Engineer: The target is a nucleoside 2-deoxyribosyltransferase, an enzyme that moves deoxyribose between nucleobases. What is chemically hard about the chosen site?

Analyst: It is a patchwork. Aromatic and aliphatic side chains lie beside small alanines and glycines, and arginines sit close to aspartates. A binder must cover the greasy parts without stranding polar groups, and match charges whose sign changes over a short distance. Nothing has been tested at the bench: the structures are computed, and so is every effect on binding.

Engineer: Here are the two chains. The binder is an 85-residue three-helix miniprotein, and it is our first reference.

Target sequence: MTDYFVAGSWRNRDAIADVVAVLDDVGASAYCFIRAKYPQGAAVLAAPGGADEVRLDDPGVQDLFEQDLEALRSARQFLLVLPAGAAAHVEAGIAYGLGKPCYAIGPVERSETLYRIFQNVFAETDELHRFLADAPNGGSR
Starting binder: MNPLEEYQSLKKRQSELVEELKKNGKNAEEEIKLAEEAKIELAEAFEKLFIEGKKPTAKEMKAFFRLTDKFNEAIEKLEKILESQ

Computed backbone of the complex, before any changes:
């Protein structure tokens, strides 16, 4: 069971990597799509001379979806790295509905009442780091 | 979009552009070679970081992002040649 499911957008991947680095530094385990482990079957899809597009019934693709969904269900806490897209926001709603503590980090580009699902919205990684270092159950340690 | 989907999208764009360049009689041999080299470098990094071994560090993730950018930039050069007169 991981401490955090970290969600965000590929466009914001550098910010996500910075957040993951903070979690790693404090010893909180994190699942994140930007470093998810792929099954050996995915190697064929990654080959330079391999297929130009992925079929929906490809076992490697289906395994990734199932991996993401299981990681979301099993994580103790949820962290959204903003700005993020609709898919990551849906994941936040699922995590909240499952009763998980939910957090966000980064700029809030729009005021939305659903952001009340987040116990904290950190402005940047130093604030998150301080929270994790001070919190008795931050990162489930 | 995950790293595999991003890589596959770039591969598809490159393949289509090479076909269109050929179809339109555009001379882009060097640019096609550079895009192919960038693709191979990215594919090797993908396998090393996301299929084999251990969980990548933040530094390794960012290095992978730069290789993805490099491949995309090479593809954008092909797009410019296709649209040139």
């Amino acid at each position: 069971m991981t401490d955090y499911f970290v969600a965000g957008s590929w466009r914001n991947r550098d910010a996500i990597a910075d957040v993951v680095a903070v979690l790693d530094d404090v010893g909180a385990s994190a699942y994140c799509f930007i470093r998810a482990k792929y099954p050996q079957g995915a190697a064929v899809l990654a080959a330079p001379g391999g297929a130009d597009e992925v079929r929906l019934d490809d076992p490697g693709v289906q395994d990734l979806f199932e991996q993401d969904l299981e990681a979301l269900r099993s994580a103790r806490q949820f962290l959204l790295v903003l700005p993020a897209g609709a898919a990551a926001h849906v994941e936040a709603g699922i995590a909240y509905g499952l009763g998980k503590p939910c957090y966000a980090i980064g700029p809030v580009e729009r005021s939305e009442t659903l952001y009340r699902i987040f116990q904290n919205v950190f402005a940047e990684t130093d604030e998150l780091h301080r929270f994790l270092a001070d919190a008795p159950n931050g990162g489930s340690r | 979009m995950n790293p595999l989907e991003e890589y596959q999208s770039l591969k598809k764009r490159q393949s289509e552009l090479v076909e269109e360049l050929k179809k339109n009689g555009k001379n882009a041999e060097e640019e096609i070679k550079l895009a192919e080299e960038a693709k191979i470098e990215l594919a090797e990094a993908f396998e090393k970081l996301f299929i084999e071994g251990k969980k990548p560090t933040a530094k390794e993730m960012k290095a992978f992002f730069r290789l993805t950018d490099k491949f995309n930039e090479a593809i954008e050069k092909l797009e410019k040649i296709l649209e040139s007169q």

Engineer: Round one is Phe50→Leu/Phe65→Met. Phe50, late in helix 2, lies against target Ile34, Arg35 and Tyr38, and its backbone hydrogen-bonds with Tyr38's backbone. Phe65, in helix 3, covers target Trp10, Arg13, Asp14 and Ile34. Can aliphatic side chains stand in?

Analyst: The pair is a large predicted loss, so the reference stands. The model finds no placement it trusts, leaving no new contacts to read. Losing two aromatic rings from a partly aromatic surface may be the reason, but the round can't say which one matters.

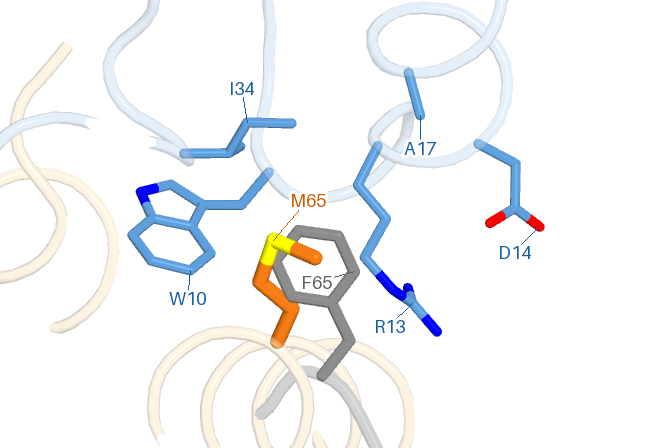
Close-up of binder Phe65→Met, old side chain gray and new one orange, with target Trp10, Arg13, Asp14, Ala17 and Ile34 in blue. Dashes in these pictures mark polar contacts in a single prediction; some don't hold up in repeat predictions, and the text doesn't count them.

Engineer: Next, Lys11→Trp in helix 1. The lysine side chain hydrogen-bonds to the backbone of target Leu45, Ala47 and Ala51. What does a large aromatic do there?

Analyst: It ranks lower, and the reference is kept. Again the complex is not placed reliably. Tryptophan gives up the lysine's charge and adds much bulk, and the bulk may be hard to fit.

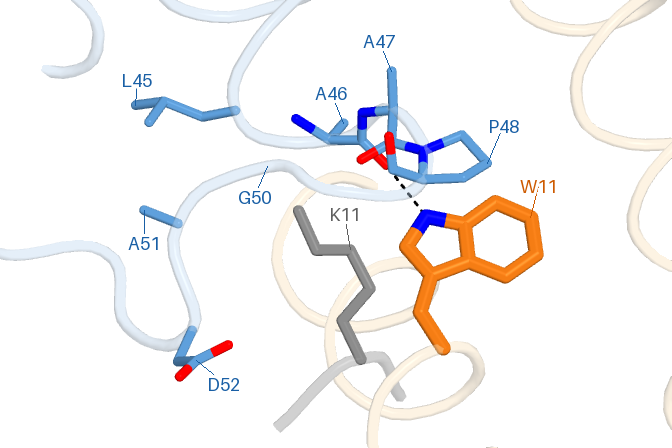
Close-up of Lys11→Trp, with target residues including Leu45, Ala47, Pro48, Ala51 and Asp52.

Engineer: Round three is Ile51→Gln. Ile51, near the end of helix 2, rests on target Gln40 and Ala43. Could an amide do better?

Analyst: No, this substitution is predicted to be harmful and is dropped. The model's placement is too uncertain to show what Gln51 would touch. A likely factor is polarity: glutamine brings an amide that needs hydrogen-bond partners, where isoleucine needs none.

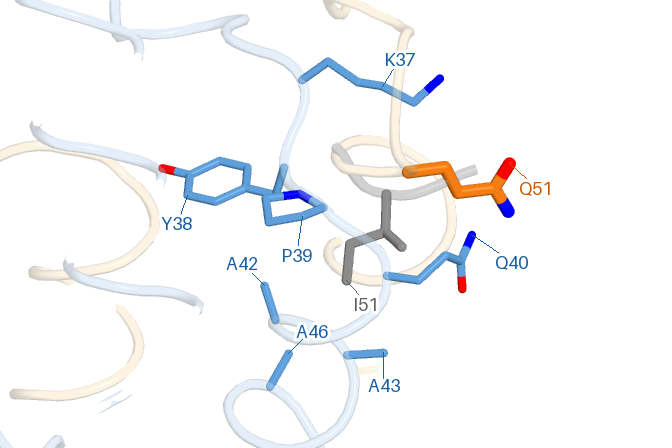
Close-up of Ile51→Gln, laid onto the earlier design's pose, with target residues including Tyr38, Gln40, Ala42 and Ala43.

Engineer: Back to position 11, now with Lys11→Met. The same three backbone hydrogen bonds are at stake, but methionine is slimmer than tryptophan.

Analyst: This one ranks higher, and Met11 joins the reference. Oddly, Met11 has no lasting target contact. The changes are elsewhere: Met1 now reaches target Trp10, Glu6 hydrogen-bonds to Trp10, and Leu4 trades Leu45 for Ala42, while Gln8 loses its bond to the Leu45 backbone. Perhaps burying the lysine's charge cost more than its bonds returned.

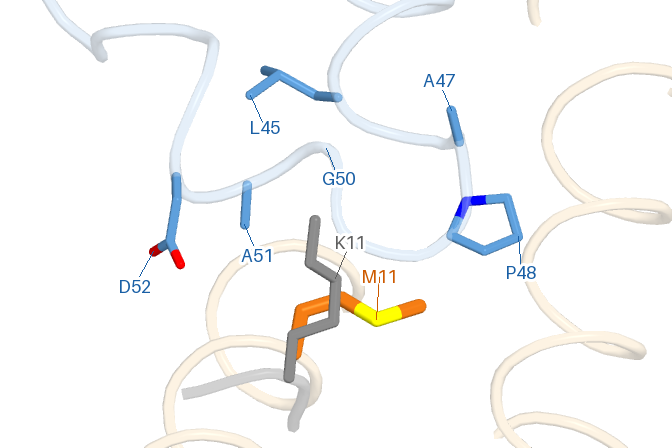
Close-up of Lys11→Met, with target Leu45, Ala47, Pro48, Gly50, Ala51 and Asp52.

Engineer: Then Tyr7→Glu, in helix 1. Tyr7 sits against target Ala46.

Analyst: A large predicted loss; Tyr7 stays. Glu7 keeps no steady contact with the target, and Glu6's hydrogen bond to Trp10 disappears. New touches by Ala58 on target Ala17 and Lys62 on Asp14 don't make up for it. A charged carboxylate is probably a poor replacement for an aromatic ring beside an alanine.

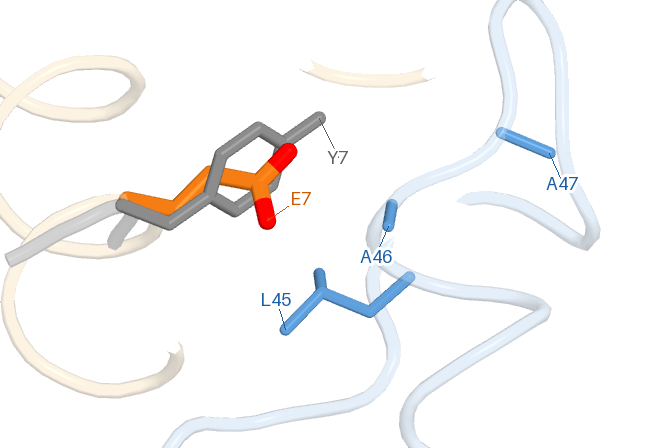
Close-up of Tyr7→Glu, with target Leu45, Ala46 and Ala47.

Engineer: Round six is Ile51→Thr/Lys55→Arg. In this reference Ile51 leans on target Tyr38. Lys55, in the loop after helix 2, lies along target Arg35 despite the like charge.

Analyst: Together they rank far lower, and neither is adopted. Thr51 meets target Gly41 instead of Tyr38, Arg55 behaves much as Lys55 did, and Leu4 loses Ala42. Threonine's smaller, more polar side chain may contribute, but the pairing leaves the blame unassigned.

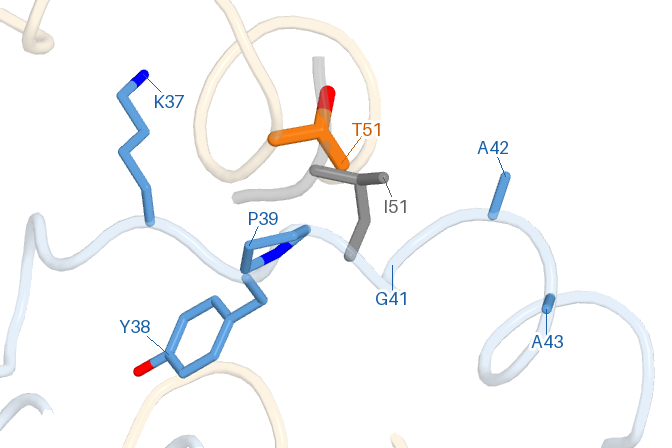
Close-up of Ile51→Thr, with target residues including Tyr38, Pro39, Gly41, Ala42 and Ala43.

Engineer: Now Pro3→Asn/Phe65→Tyr. Pro3 opens helix 1 against target Trp10, Phe33 and Ile34; Phe65 still covers Trp10, Arg13, Asp14 and Ile34.

Analyst: The pair is predicted to be very harmful, so both old residues remain. No trustworthy arrangement emerges. Both substitutions add polar groups near greasy side chains, a plausible cost, though their effects can't be separated.

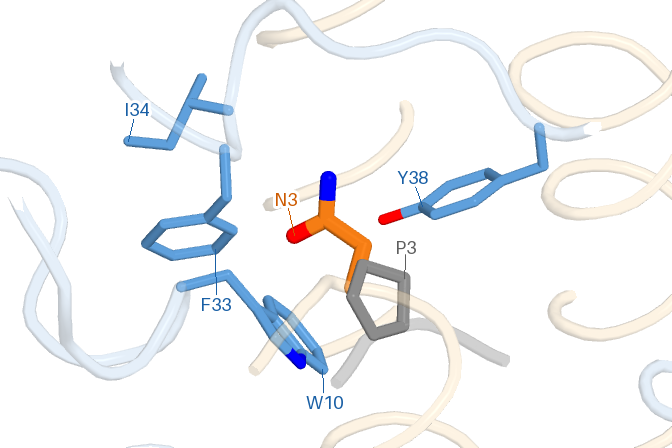
Close-up of Pro3→Asn, with target Trp10, Phe33, Ile34 and Tyr38.

Engineer: What about Ala43→Ile in helix 2? Ala43 has no steady target contact in this reference.

Analyst: A predicted loss, and alanine is retained. Ile43 only grazes target Leu45, yet the whole pose shifts: Leu4 moves off Tyr38 and Ala42 to Gly41 and Val44, Gln8 gains Val44, and Met1 leaves Trp10. The added bulk may be what displaces the binder.

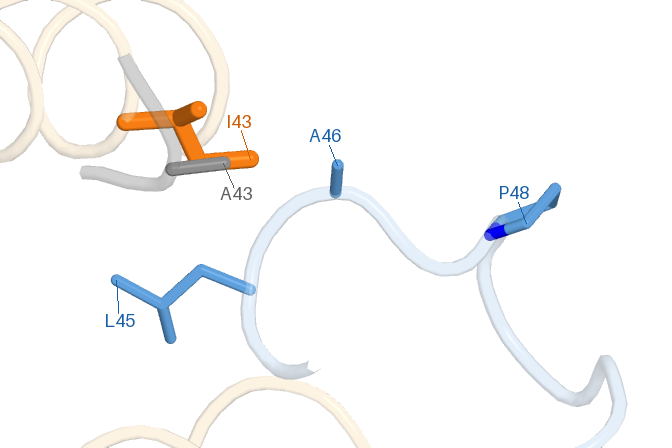
Close-up of Ala43→Ile, with target Leu45, Ala46 and Pro48.

Engineer: Round nine is Phe46→Ile/Phe65→Tyr. Phe46, in helix 2, touches target Tyr38, and Phe65 has its usual four neighbors.

Analyst: It falls far below the reference, which is unchanged. The model can't settle the complex. An aromatic is lost at 46 and a hydroxyl gained at 65; either could hurt, and nothing here tells them apart.

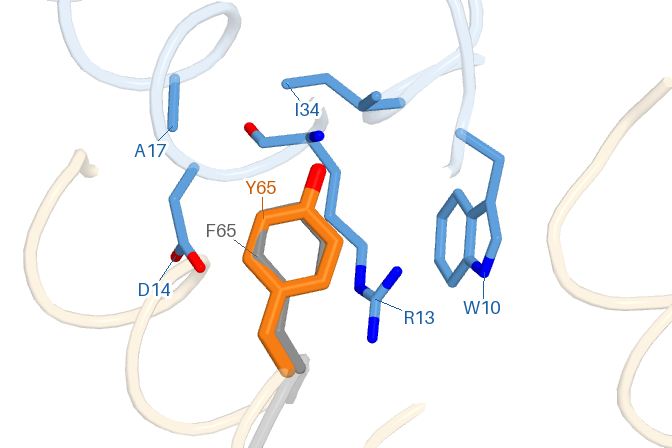
Close-up of Phe65→Tyr, laid onto the earlier design's pose, with target Trp10, Arg13, Asp14, Ala17 and Ile34.

Engineer: Position 11 again: Met11→Gly. The methionine touches nothing steadily, but glycine usually loosens a helix.

Analyst: Even so, a large predicted gain, and Gly11 enters the reference. Gly11 itself just grazes target Ala51. Nearby, Asn2 and Pro3 reach Tyr38 and Leu4 reaches Gln40, while Leu4 gives up Ala42 and Phe46 gives up Tyr38. Less bulk may let helix 1 sit better, though these contacts hardly account for so large a gain.

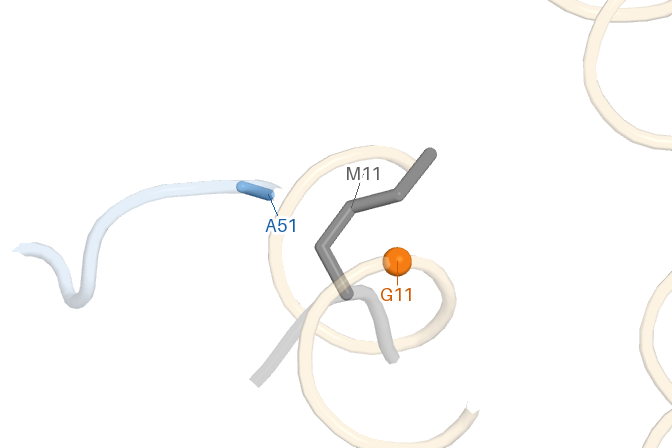
Close-up of Met11→Gly, with target Ala51.

Engineer: Next, Lys54→Tyr/Thr68→Val. Lys54, in the loop after helix 2, hydrogen-bonds through its backbone to target Lys37. Thr68, in helix 3, touches target Trp10.

Analyst: The pair ranks far lower and is discarded. No dependable pose comes back, so the contacts don't explain the result or show which substitution is responsible.

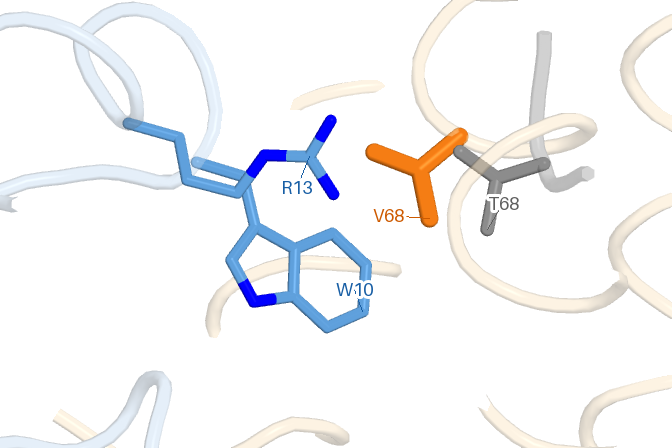
Close-up of Thr68→Val, with target Trp10 and Arg13.

Engineer: Asp69→Glu looks conservative. Asp69, in helix 3, forms a salt bridge with target Arg13, and the charge is unchanged.

Analyst: It is nevertheless predicted to be strongly harmful, and Asp69 stays. Glu69 makes only marginal contact with Arg13, and the salt bridge is gone. Gln8 also loses Val44, and Phe46 loses Gly41. With the charge the same, the longer side chain is the likely culprit.

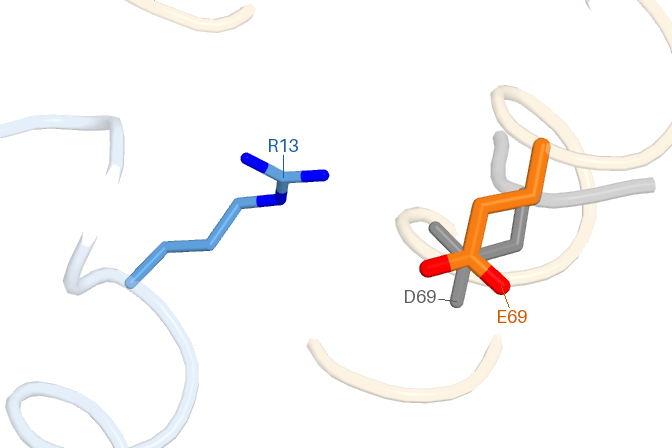
Close-up of Asp69→Glu, with target Arg13.

Engineer: Round thirteen tests position 3 alone, with Pro3→Ala. The proline now touches target Trp10, Phe33, Ile34 and Tyr38.

Analyst: A large predicted loss, so proline is kept. Ala3 holds on to Trp10 alone. Phe50 picks up Ile34, but Phe46 drops Gly41. The smaller side chain presumably covers too little of this greasy surface.

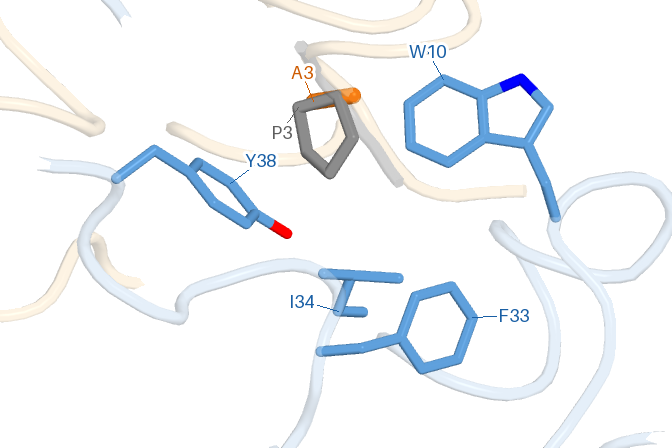
Close-up of Pro3→Ala, with target Trp10, Phe33, Ile34 and Tyr38.

Engineer: Now Phe50→Tyr/Met61→Leu. Phe50 touches target Arg35 and Tyr38 and keeps its backbone pairing with Tyr38. Met61, in helix 3, lies on target Ala17, Val20, Ile34 and Arg35.

Analyst: The pair is predicted to be helpful, and both substitutions are carried forward. Tyr50 keeps Phe50's contacts, adds Ile34, and hydrogen-bonds through its side chain to Ile34's backbone. Leu61 keeps only Ile34 and Arg35. Elsewhere, Gln8 bonds to Ala51's backbone, Lys12 meets Asp52 and Ile51 meets Leu45, while Phe46 leaves Gly41. Tyrosine's hydroxyl, which phenylalanine lacks, may help, but the credit is shared.

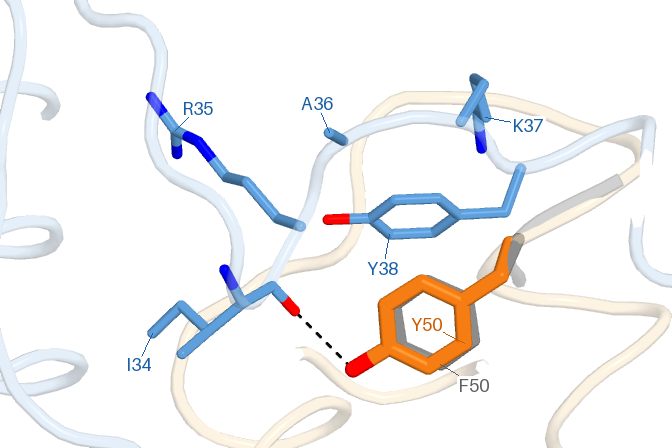
Close-up of Phe50→Tyr, with target Ile34, Arg35, Ala36, Lys37 and Tyr38.

Engineer: Leu49→Phe, beside the new tyrosine? Leu49's listed contact is a backbone hydrogen bond to target Lys37.

Analyst: It ranks far lower, and leucine stays. Phe49 scarcely meets Lys37. Asn2 loses Tyr38 and Pro3 loses Ile34 and Tyr38, while Leu4 gains Tyr38, Leu45 and Ala46. The larger ring may disturb the binder's own packing, but the contacts don't settle it.

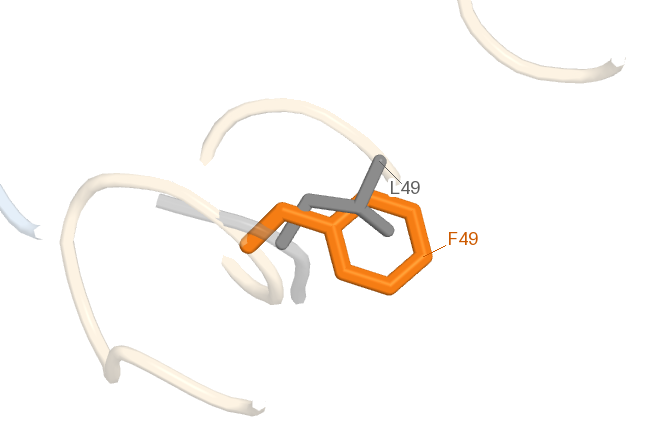
Close-up of Leu49→Phe, where no target residue is close enough to be drawn.

Engineer: And Ile51→Ser/Phe65→Arg? Ile51 now covers target Gly41, Ala42 and Leu45; Phe65 still sits on Trp10, Arg13, Asp14 and Ile34.

Analyst: A large predicted loss, and neither is taken up. The model offers no reliable pose. Both swaps replace greasy side chains with polar ones, and arginine would also put positive charge near target Arg13. The two effects remain entangled.

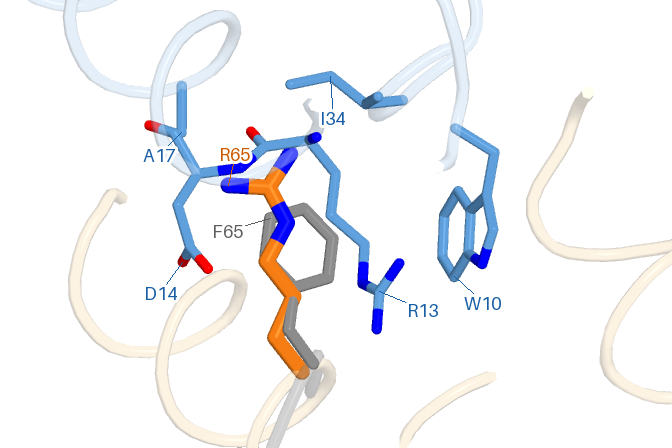
Close-up of Phe65→Arg, laid onto the earlier design's pose, with target Trp10, Arg13, Asp14, Ala17 and Ile34.

Engineer: So which design ends up on top?

Analyst: The round-fourteen reference: the starting binder with Lys11→Gly, Phe50→Tyr and Met61→Leu. It is predicted to bind far better than the start.

Final binder: MNPLEEYQSLGKRQSELVEELKKNGKNAEEEIKLAEEAKIELAEAFEKLYIEGKKPTAKELKAFFRLTDKFNEAIEKLEKILESQ

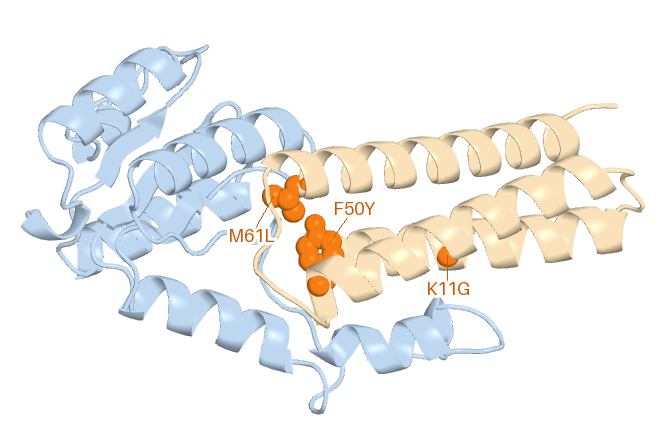
The whole final complex, target pale blue and binder pale orange, with the side chains that differ from the start as orange spheres.

Engineer: What does this target want from a binder?

Analyst: The predictions favor a greasy anchor at position 3, where proline spans target Trp10, Phe33, Ile34 and Tyr38 and alanine falls short. They favor tyrosine over glutamate at 7, and aspartate at 69, at the right length for Arg13. Position 11 does best small: glycine over methionine, methionine over lysine, with tryptophan also losing to lysine. Extra bulk at 43 and 49 is best avoided.

At 51, isoleucine beats glutamine outright; threonine and serine also lose, but only in pairs. Phenylalanine at 65 outlasts methionine, tyrosine and arginine, always with a second substitution present, so its own weight is unproven. Tyr50 with Leu61 is favored as a pair. Lys62 and Arg66 form salt bridges with target Asp18 and Asp14 in the final model; they were never varied, but their charges suit their partners.